# Shaping a Helical Binder for an Anti-Sigma Factor Antagonist

How can a small protein cover oily side chains while accommodating the charged and polar groups beside them? That is the problem posed by this anti-sigma factor antagonist from Thermoleophilia, whose binding site mixes all three across helices and loops.

The target, possibly one domain of a larger protein: MALNVSSERRGDVLVLALTGELDIYTVPSFRETVDRLAKDEPGIMLDLEAVSLIDSSGLGALVSLANQVGERDGQLGLLCPQQSLRRVFEITGLRRAFTFGTTFDELTAAMDRTREGTSNPA

The starting design, a 90-residue minibinder: SYAEYLAFLFGILGTISYLIEEKEKNAGGDKEEKKLVEKFKKRFRKLDREFTKKLEKVELNEESYKKLVEEVKKTGLDKEIFDLYNEVSQ

A model of the two together, with the target as the first chain:
Amino acid sequence: MALNVSSERRGDVLVLALTGELDIYTVPSFRETVDRLAKDEPGIMLDLEAVSLIDSSGLGALVSLANQVGERDGQLGLLCPQQSLRRVFEITGLRRAFTFGTTFDELTAAMDRTREGTSNPA
Amino acid sequence: SYAEYLAFLFGILGTISYLIEEKEKNAGGDKEEKKLVEKFKKRFRKLDREFTKKLEKVELNEESYKKLVEEVKKTGLDKEIFDLYNEVSQ
Repeated sequence: MALNVSSERRGDVLVLALTGELDIYTVPSFRETVDRLAKDEPGIMLDLEAVSLIDSSGLGALVSLANQVGERDGQLGLLCPQQSLRRVFEITGLRRAFTFGTTFDELTAAMDRTREGTSNPA
Repeated sequence: SYAEYLAFLFGILGTISYLIEEKEKNAGGDKEEKKLVEKFKKRFRKLDREFTKKLEKVELNEESYKKLVEEVKKTGLDKEIFDLYNEVSQ
């Protein structure tokens, strides 16, 4: 039920590492923490490796964050090595709403391609 | 399609959670409204966890989606989700 958020800057990207469950009880604190730590950041990476559950409330919070970041021409990437979580993104049709990677290096490369606007513009 | 119905149910759950969050923001100091919000959160969590755990395990093919939809309809899980949506929406 608890969610912990820690932050680390890596180059031009702020990495927010989440531990625990992102659900209807923890989403409000997640939103507040992200607003405090990352509201003006041009690049954000959410590390979901230690997340044991994201429910539909949590996914809604991630979509909202992606929209907010996109409105300011920023980038949001999701580090999601768990196949179980990726299945939820796939079935719900949200796989394409985010930039994903299963490792830090893969996600960094994917975010770099997206920032260039050349990875798959059309 | 069966995949679209599963995605639709997940979307309804997302809308329920948004509405509950809005009710919580608007409750102010009203103790009765806060108790109602907490009851909605508990029902939401039970339904959402049950549904999300099924999604985490389903194979990504049409036959598996069909079986899950049939299970959801047979157990009434989709009806419970719709009922909660209606109650939260007032």

Every structure and outcome here is computed, a presumably reasonable guess rather than a measurement. Each mutant carries substitutions in the binder and is compared with the parent sequence, the best design up to that point.

## The second helix and its neighbors

Problem: Binder Glu38 hydrogen-bonds to and rests against target Tyr25, while binder Leu55 lies against target Val88 and Ile91. Is the E38K, L55Q mutant predicted to bind more poorly than the parent sequence?

Solution: Yes, far more poorly, so it is set aside. Lys38 finds no steady partner, and Gln55 keeps only target Ile91. Either the lost hydrogen bond or a polar amide on an oily patch could be responsible.

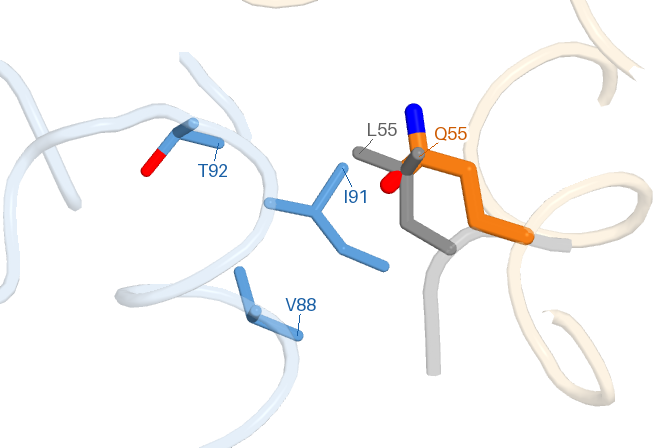
L55Q near target Val88, Ile91 and Thr92, with the old side chain gray, the new one orange and target residues blue. The close-ups each come from a single predicted structure, whose polar contacts are dashed; the text follows the consensus of the predictions, so the two can differ.

Problem: Binder Thr52 grazes target Ile54, Asp55 and Val88, and binder Val58 rests on target Ile91. How does predicted binding shift, if at all, with T52H and V58T?

Solution: It shifts upward, and this mutant becomes the parent sequence. His52 meets target Leu53, Ile54 and Val88 and hydrogen-bonds to the Ile54 backbone. Thr58 keeps target Ile91, and binder Glu59 gains a salt bridge to target Arg87. These polar links may help, but neither substitution can be credited alone.

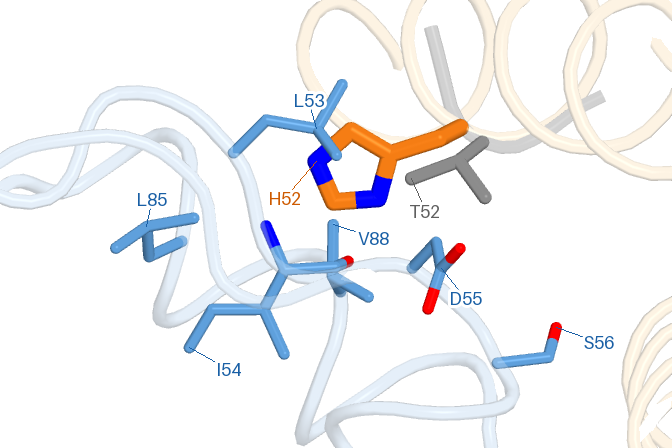
T52H near target Leu53, Ile54 and Val88.

Problem: Binder Phe10 covers target Ser56, Leu59 and Thr92. Binder Asp48 hydrogen-bonds to target Ser56 but sits near the like charge of target Asp55. Claim: the F10M, D48K mutant is predicted to bind better. Agree or disagree?

Solution: Disagree; predicted binding is far worse, and the parent sequence stays. No reliable bound arrangement emerges. Any benefit of the opposite charge may be outweighed by losing the aromatic ring or accommodating a long lysine.

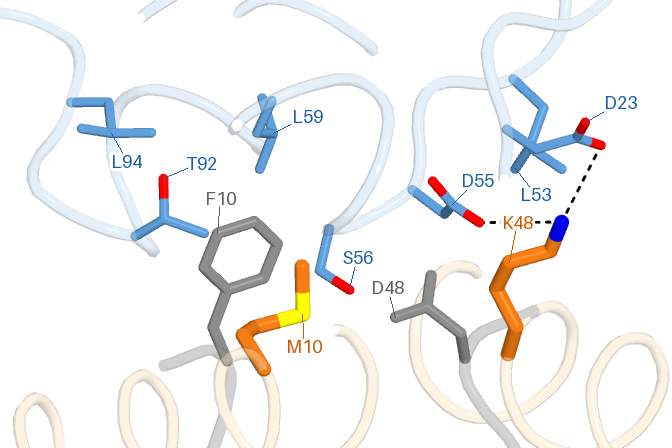
F10M and D48K near target Asp55, Ser56, Leu59 and Thr92.

Problem: Binder Lys41 lies against target Ile24 and Tyr25, and binder Tyr65 against target Ile91. Do K41F and Y65W bring about stronger predicted binding?

Solution: No, it weakens greatly, and both are dropped. Phe41 holds only target Ile24, Trp65 hardly reaches target Ile91, and binder Glu38 loses target Tyr25. The bulkier rings probably fit these spaces less well.

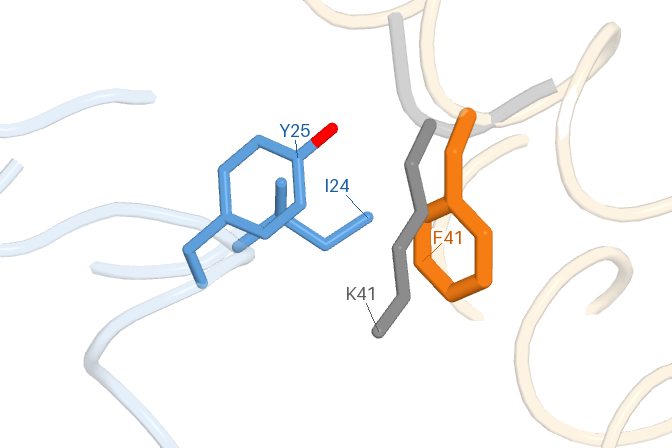
K41F near target Ile24 and Tyr25.

## The serine pair and the binder's loop

Problem: Binder Ser17 sits against target Ser57, and binder Thr58 against target Ile91. Is the S17M, T58V mutant expected to be a poorer binder?

Solution: Yes, much poorer, with no trustworthy placement on the target, so it is discarded. Since the starting design accommodates Val58, suspicion falls on Met17, which may be too large for the space.

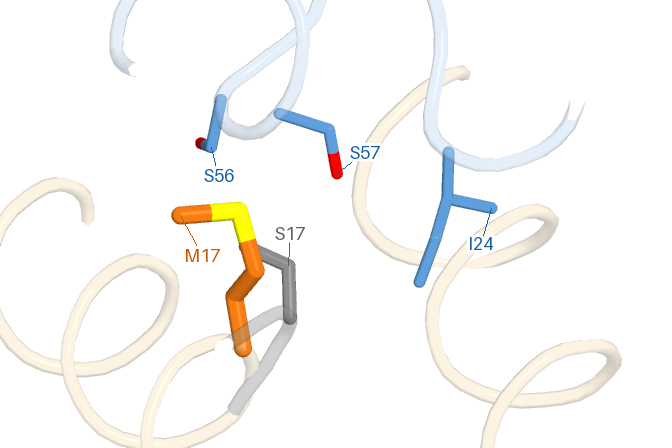
S17M near target Ile24, Ser56 and Ser57.

Problem: Binder Leu13 only brushes target Ser56, while binder Thr58 touches target Ile91. Which way, if any, do L13H and T58L move predicted binding?

Solution: Sharply downward, and the parent sequence stands. The bound arrangement is too uncertain to explain why. Histidine might disturb the binder's own packing, or leucine might crowd its loop.

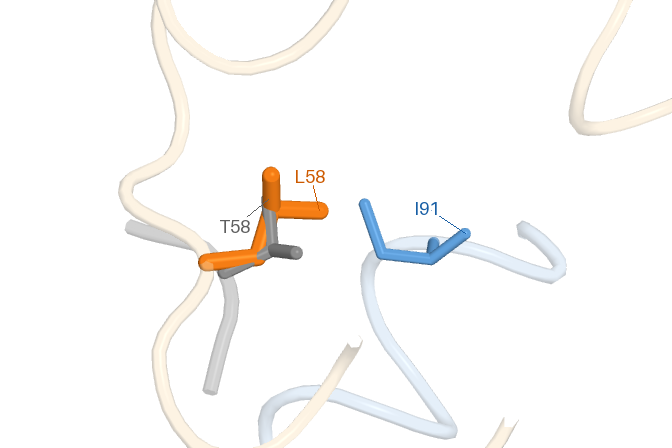
T58L near target Ile91.

Problem: Binder Asp48 hydrogen-bonds to target Ser56 beside target Asp55. Binder Glu56 touches target Ser84 and makes a backbone hydrogen bond with target Arg87. Claim: D48N with E56Q improves predicted binding. Agree or disagree?

Solution: Disagree; the mutant is predicted to bind worse and is not kept. Asn48 hydrogen-bonds to target Asp55 and Ser56, and Gln56 adds a bond to the target Ser52 backbone. However, binder Phe44 loses target Asp55 and Ser57, and binder Glu21 loses target Ser57. Those losses may offset the gains, though the contacts give no clear explanation.

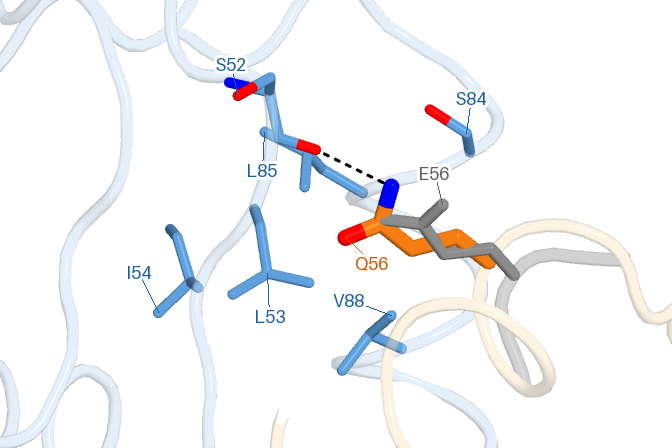
E56Q near target Ser52, Ser84 and Val88.

## The central face

Problem: Binder Phe44 spans target Ile24, Asp55 and Ser57, and binder Leu55 covers target Val88 and Ile91. Do F44P and L55K yield stronger predicted binding?

Solution: No, it becomes far weaker, and both are abandoned. The complex cannot be modelled with confidence. Proline tends to break helices and lysine brings charge to an oily patch, so either could be the cause.

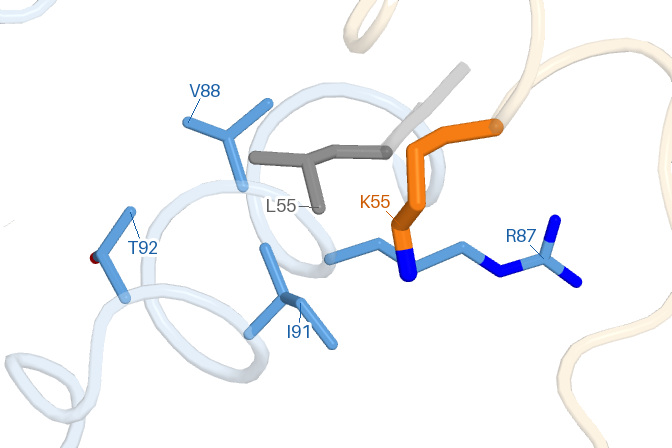
L55K near target Arg87, Val88 and Ile91.

Problem: Binder Arg45 forms salt bridges with target Glu21 and Asp23 and touches target Met1 and Tyr25. Binder His52 contacts target Leu53, Ile54 and Val88. Is the R45H, H52T mutant a poorer binder in the prediction?

Solution: No, it is predicted to bind better and becomes the parent sequence. His45 lies against target Asp23 and Tyr25, and Thr52 against target Leu53 and Asp55. The compact ring may suit this loop, but with salt bridges and a hydrogen bond lost, the contacts do not explain the gain. Thr58 is now the only survivor of the earlier improvement.

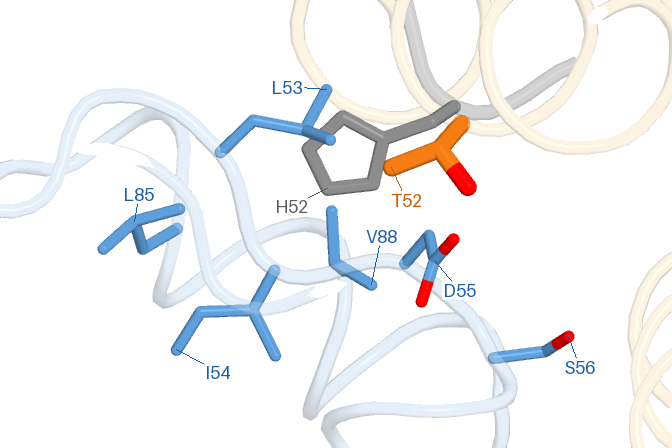
H52T near target Leu53, Ile54 and Asp55.

Problem: Binder Glu21 forms a salt bridge with target Arg31, and binder Leu55 rests on target Val88 and Ile91. How does predicted binding respond to E21K and L55T?

Solution: It hardly shifts, so the parent sequence remains. Lys21 faces the like charge of target Arg31, suggesting that the bridge is dispensable. Thr55 keeps both oily partners, perhaps helped by its methyl group.

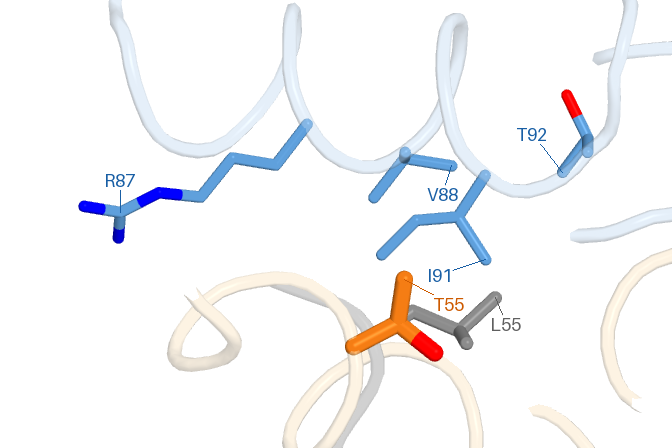
L55T near target Val88 and Ile91.

Problem: Binder Glu56 touches target Ser84 and Val88 and makes a backbone hydrogen bond with target Arg87, which binder Lys57 merely grazes. Claim: the E56D, K57R mutant is predicted to bind better. Agree or disagree?

Solution: Disagree; predicted binding is far worse, and neither is kept. Asp56 retains the backbone bond but loses target Ser84 and Val88, while Arg57 still only grazes the target. Aspartate's shorter reach and weaker preference for helices are plausible causes.

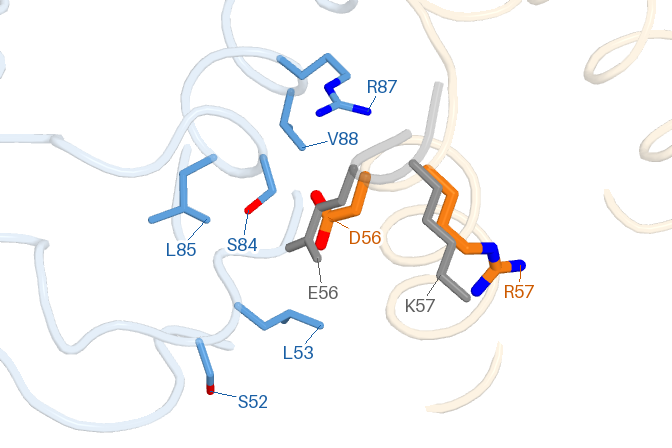
E56D and K57R near target Ser84, Arg87 and Val88.

Problem: Binder Leu13 skims target Ser56, and binder Asp48 hydrogen-bonds to that serine next to target Asp55. Do L13I and D48M strengthen predicted binding?

Solution: No, it roughly matches the parent sequence, which stays. The binder shifts position, with Ile13 reaching target Gly60 and Met48 lying against target Ile24, Ser56 and Ser57. New packing and relief of charge repulsion may balance the lost contacts.

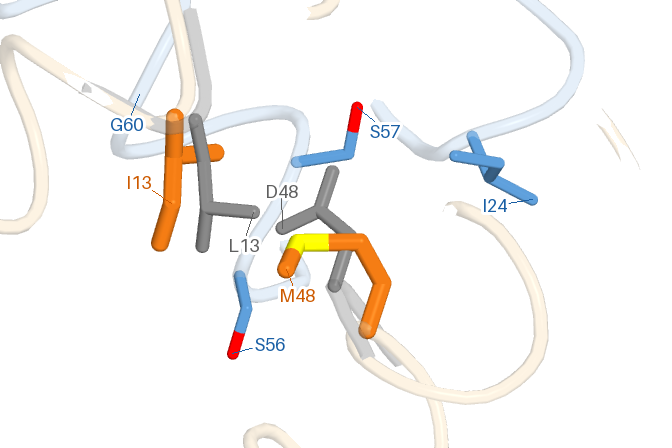
D48M and L13I near target Ile24, Ser56, Ser57 and Gly60, with the old binder laid onto the new pose.

## Around the Arg87–Thr92 helix and the serine pair

Problem: Binder Ala3 and Lys57 lie at the fringes of target Ile91 and Arg87, respectively. Is the A3T, K57R mutant predicted to be a poorer binder?

Solution: No, it is about equivalent and is not adopted. Both positions remain marginal. Since K57R is tolerated here, E56D probably caused the earlier decline.

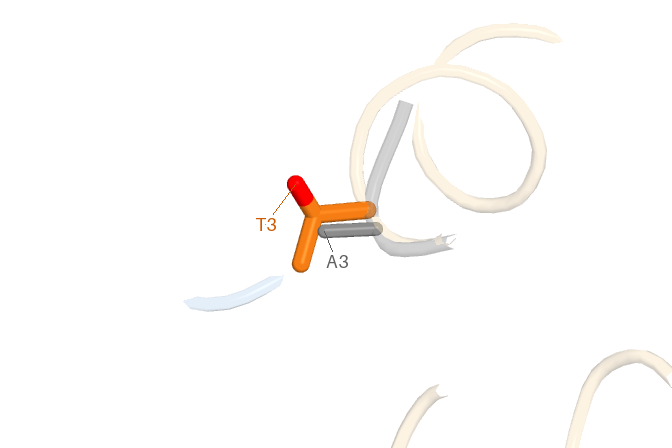
A3T, with no target residue close enough to be drawn.

Problem: Binder Thr52 touches target Leu53 and Asp55, and binder Thr58 touches target Ile91. What happens to predicted binding with T52Y and T58E?

Solution: It falls steeply, leaving the parent sequence in place. Tyr52 meets target Asp55 and Val88 and hydrogen-bonds to target Ser56, but binder Phe10 loses target Ser56 and Leu59. Glu58 leaves target Ile91. The large ring may displace its neighbor, and the carboxylate probably suits isoleucine poorly.

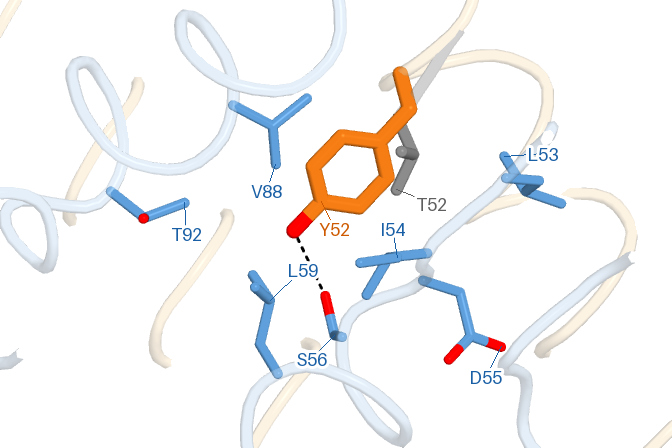
T52Y near target Asp55, Ser56 and Val88.

Problem: Binder Leu6 rests on target Ile91, and binder Leu60 on target Arg87, Glu90 and Ile91. Claim: L6I with L60N improves predicted binding. Agree or disagree?

Solution: Disagree; the mutant is predicted to bind worse and is dropped. Ile6 keeps its partner, but Asn60 only brushes target Glu90. Losing leucine's nonpolar cover is the likelier cost.

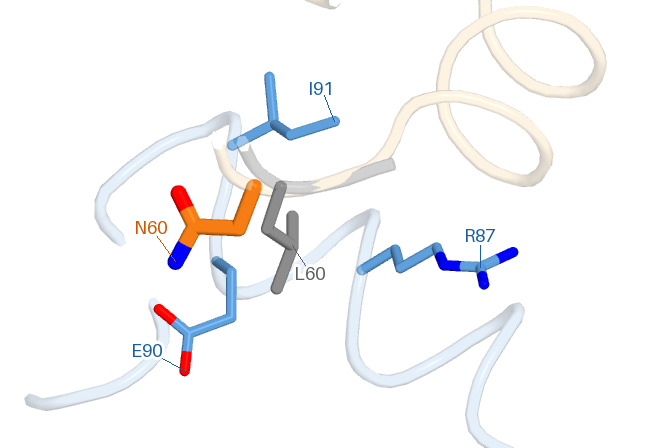
L60N near target Arg87, Glu90 and Ile91.

Problem: Binder Phe44 lies against target Ile24 and Ser57, while binder Asp48 hydrogen-bonds to target Ser56 close to target Asp55. Do F44H and D48A bring about stronger predicted binding?

Solution: Yes, and this mutant becomes the parent sequence. His44 keeps target Ile24 and hydrogen-bonds to target Ser56, while Ala48 rests against target Asp55. Binder His45 gains a hydrogen bond to target Asp23, and binder Lys42 a backbone bond with target Tyr25. The pair may work together, removing repulsion while preserving a partner for the serine. Neutralizing position 48 brought no gain in the asparagine and methionine mutants.

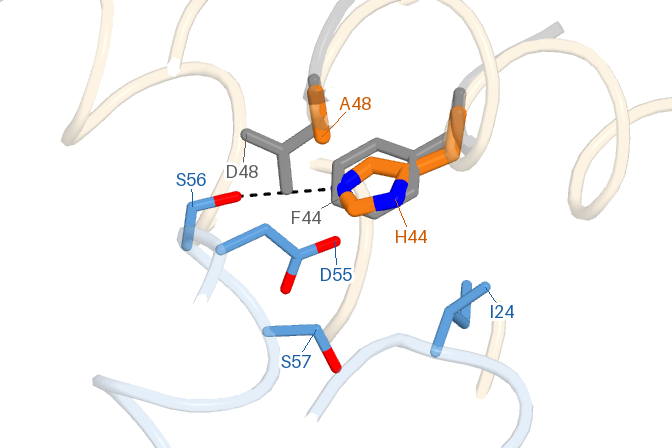
F44H and D48A near target Ile24, Asp55, Ser56 and Ser57.

## What this target wants

The best design carries F44H, R45H, D48A and V58T. It is predicted to bind far better than the starting design, with a confidently modelled interface.

Its sequence: SYAEYLAFLFGILGTISYLIEEKEKNAGGDKEEKKLVEKFKKRHHKLAREFTKKLEKTELNEESYKKLVEEVKKTGLDKEIFDLYNEVSQ

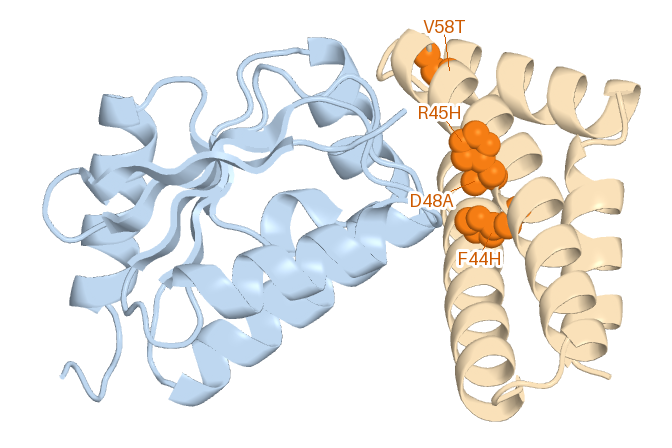
The final complex, with the target pale blue, the binder pale orange and side chains that differ from the start as orange spheres.

The predictions favor largely nonpolar cover for target Val88, Ile91 and Thr92, supplied by binder Leu6, Ala7, Phe10, Leu55, Leu60 and Tyr65, along with a compact Thr58. Binder Glu56 appears to need its reach toward target Ser84.

Near target Asp55, Ser56 and Ser57, they favor small residues at binder positions 17, 48 and 52, with His44 supplying a hydrogen bond. Binder Glu38, Lys41 and His45 hold the target's Asp23–Tyr25 loop.

Because the substitutions come in pairs, individual preferences remain inferences. The predictions argue against charge or amides on the oily patch, bulky replacements at binder positions 17, 41 and 65, tyrosine at 52, aspartate at 56 and proline within the second helix.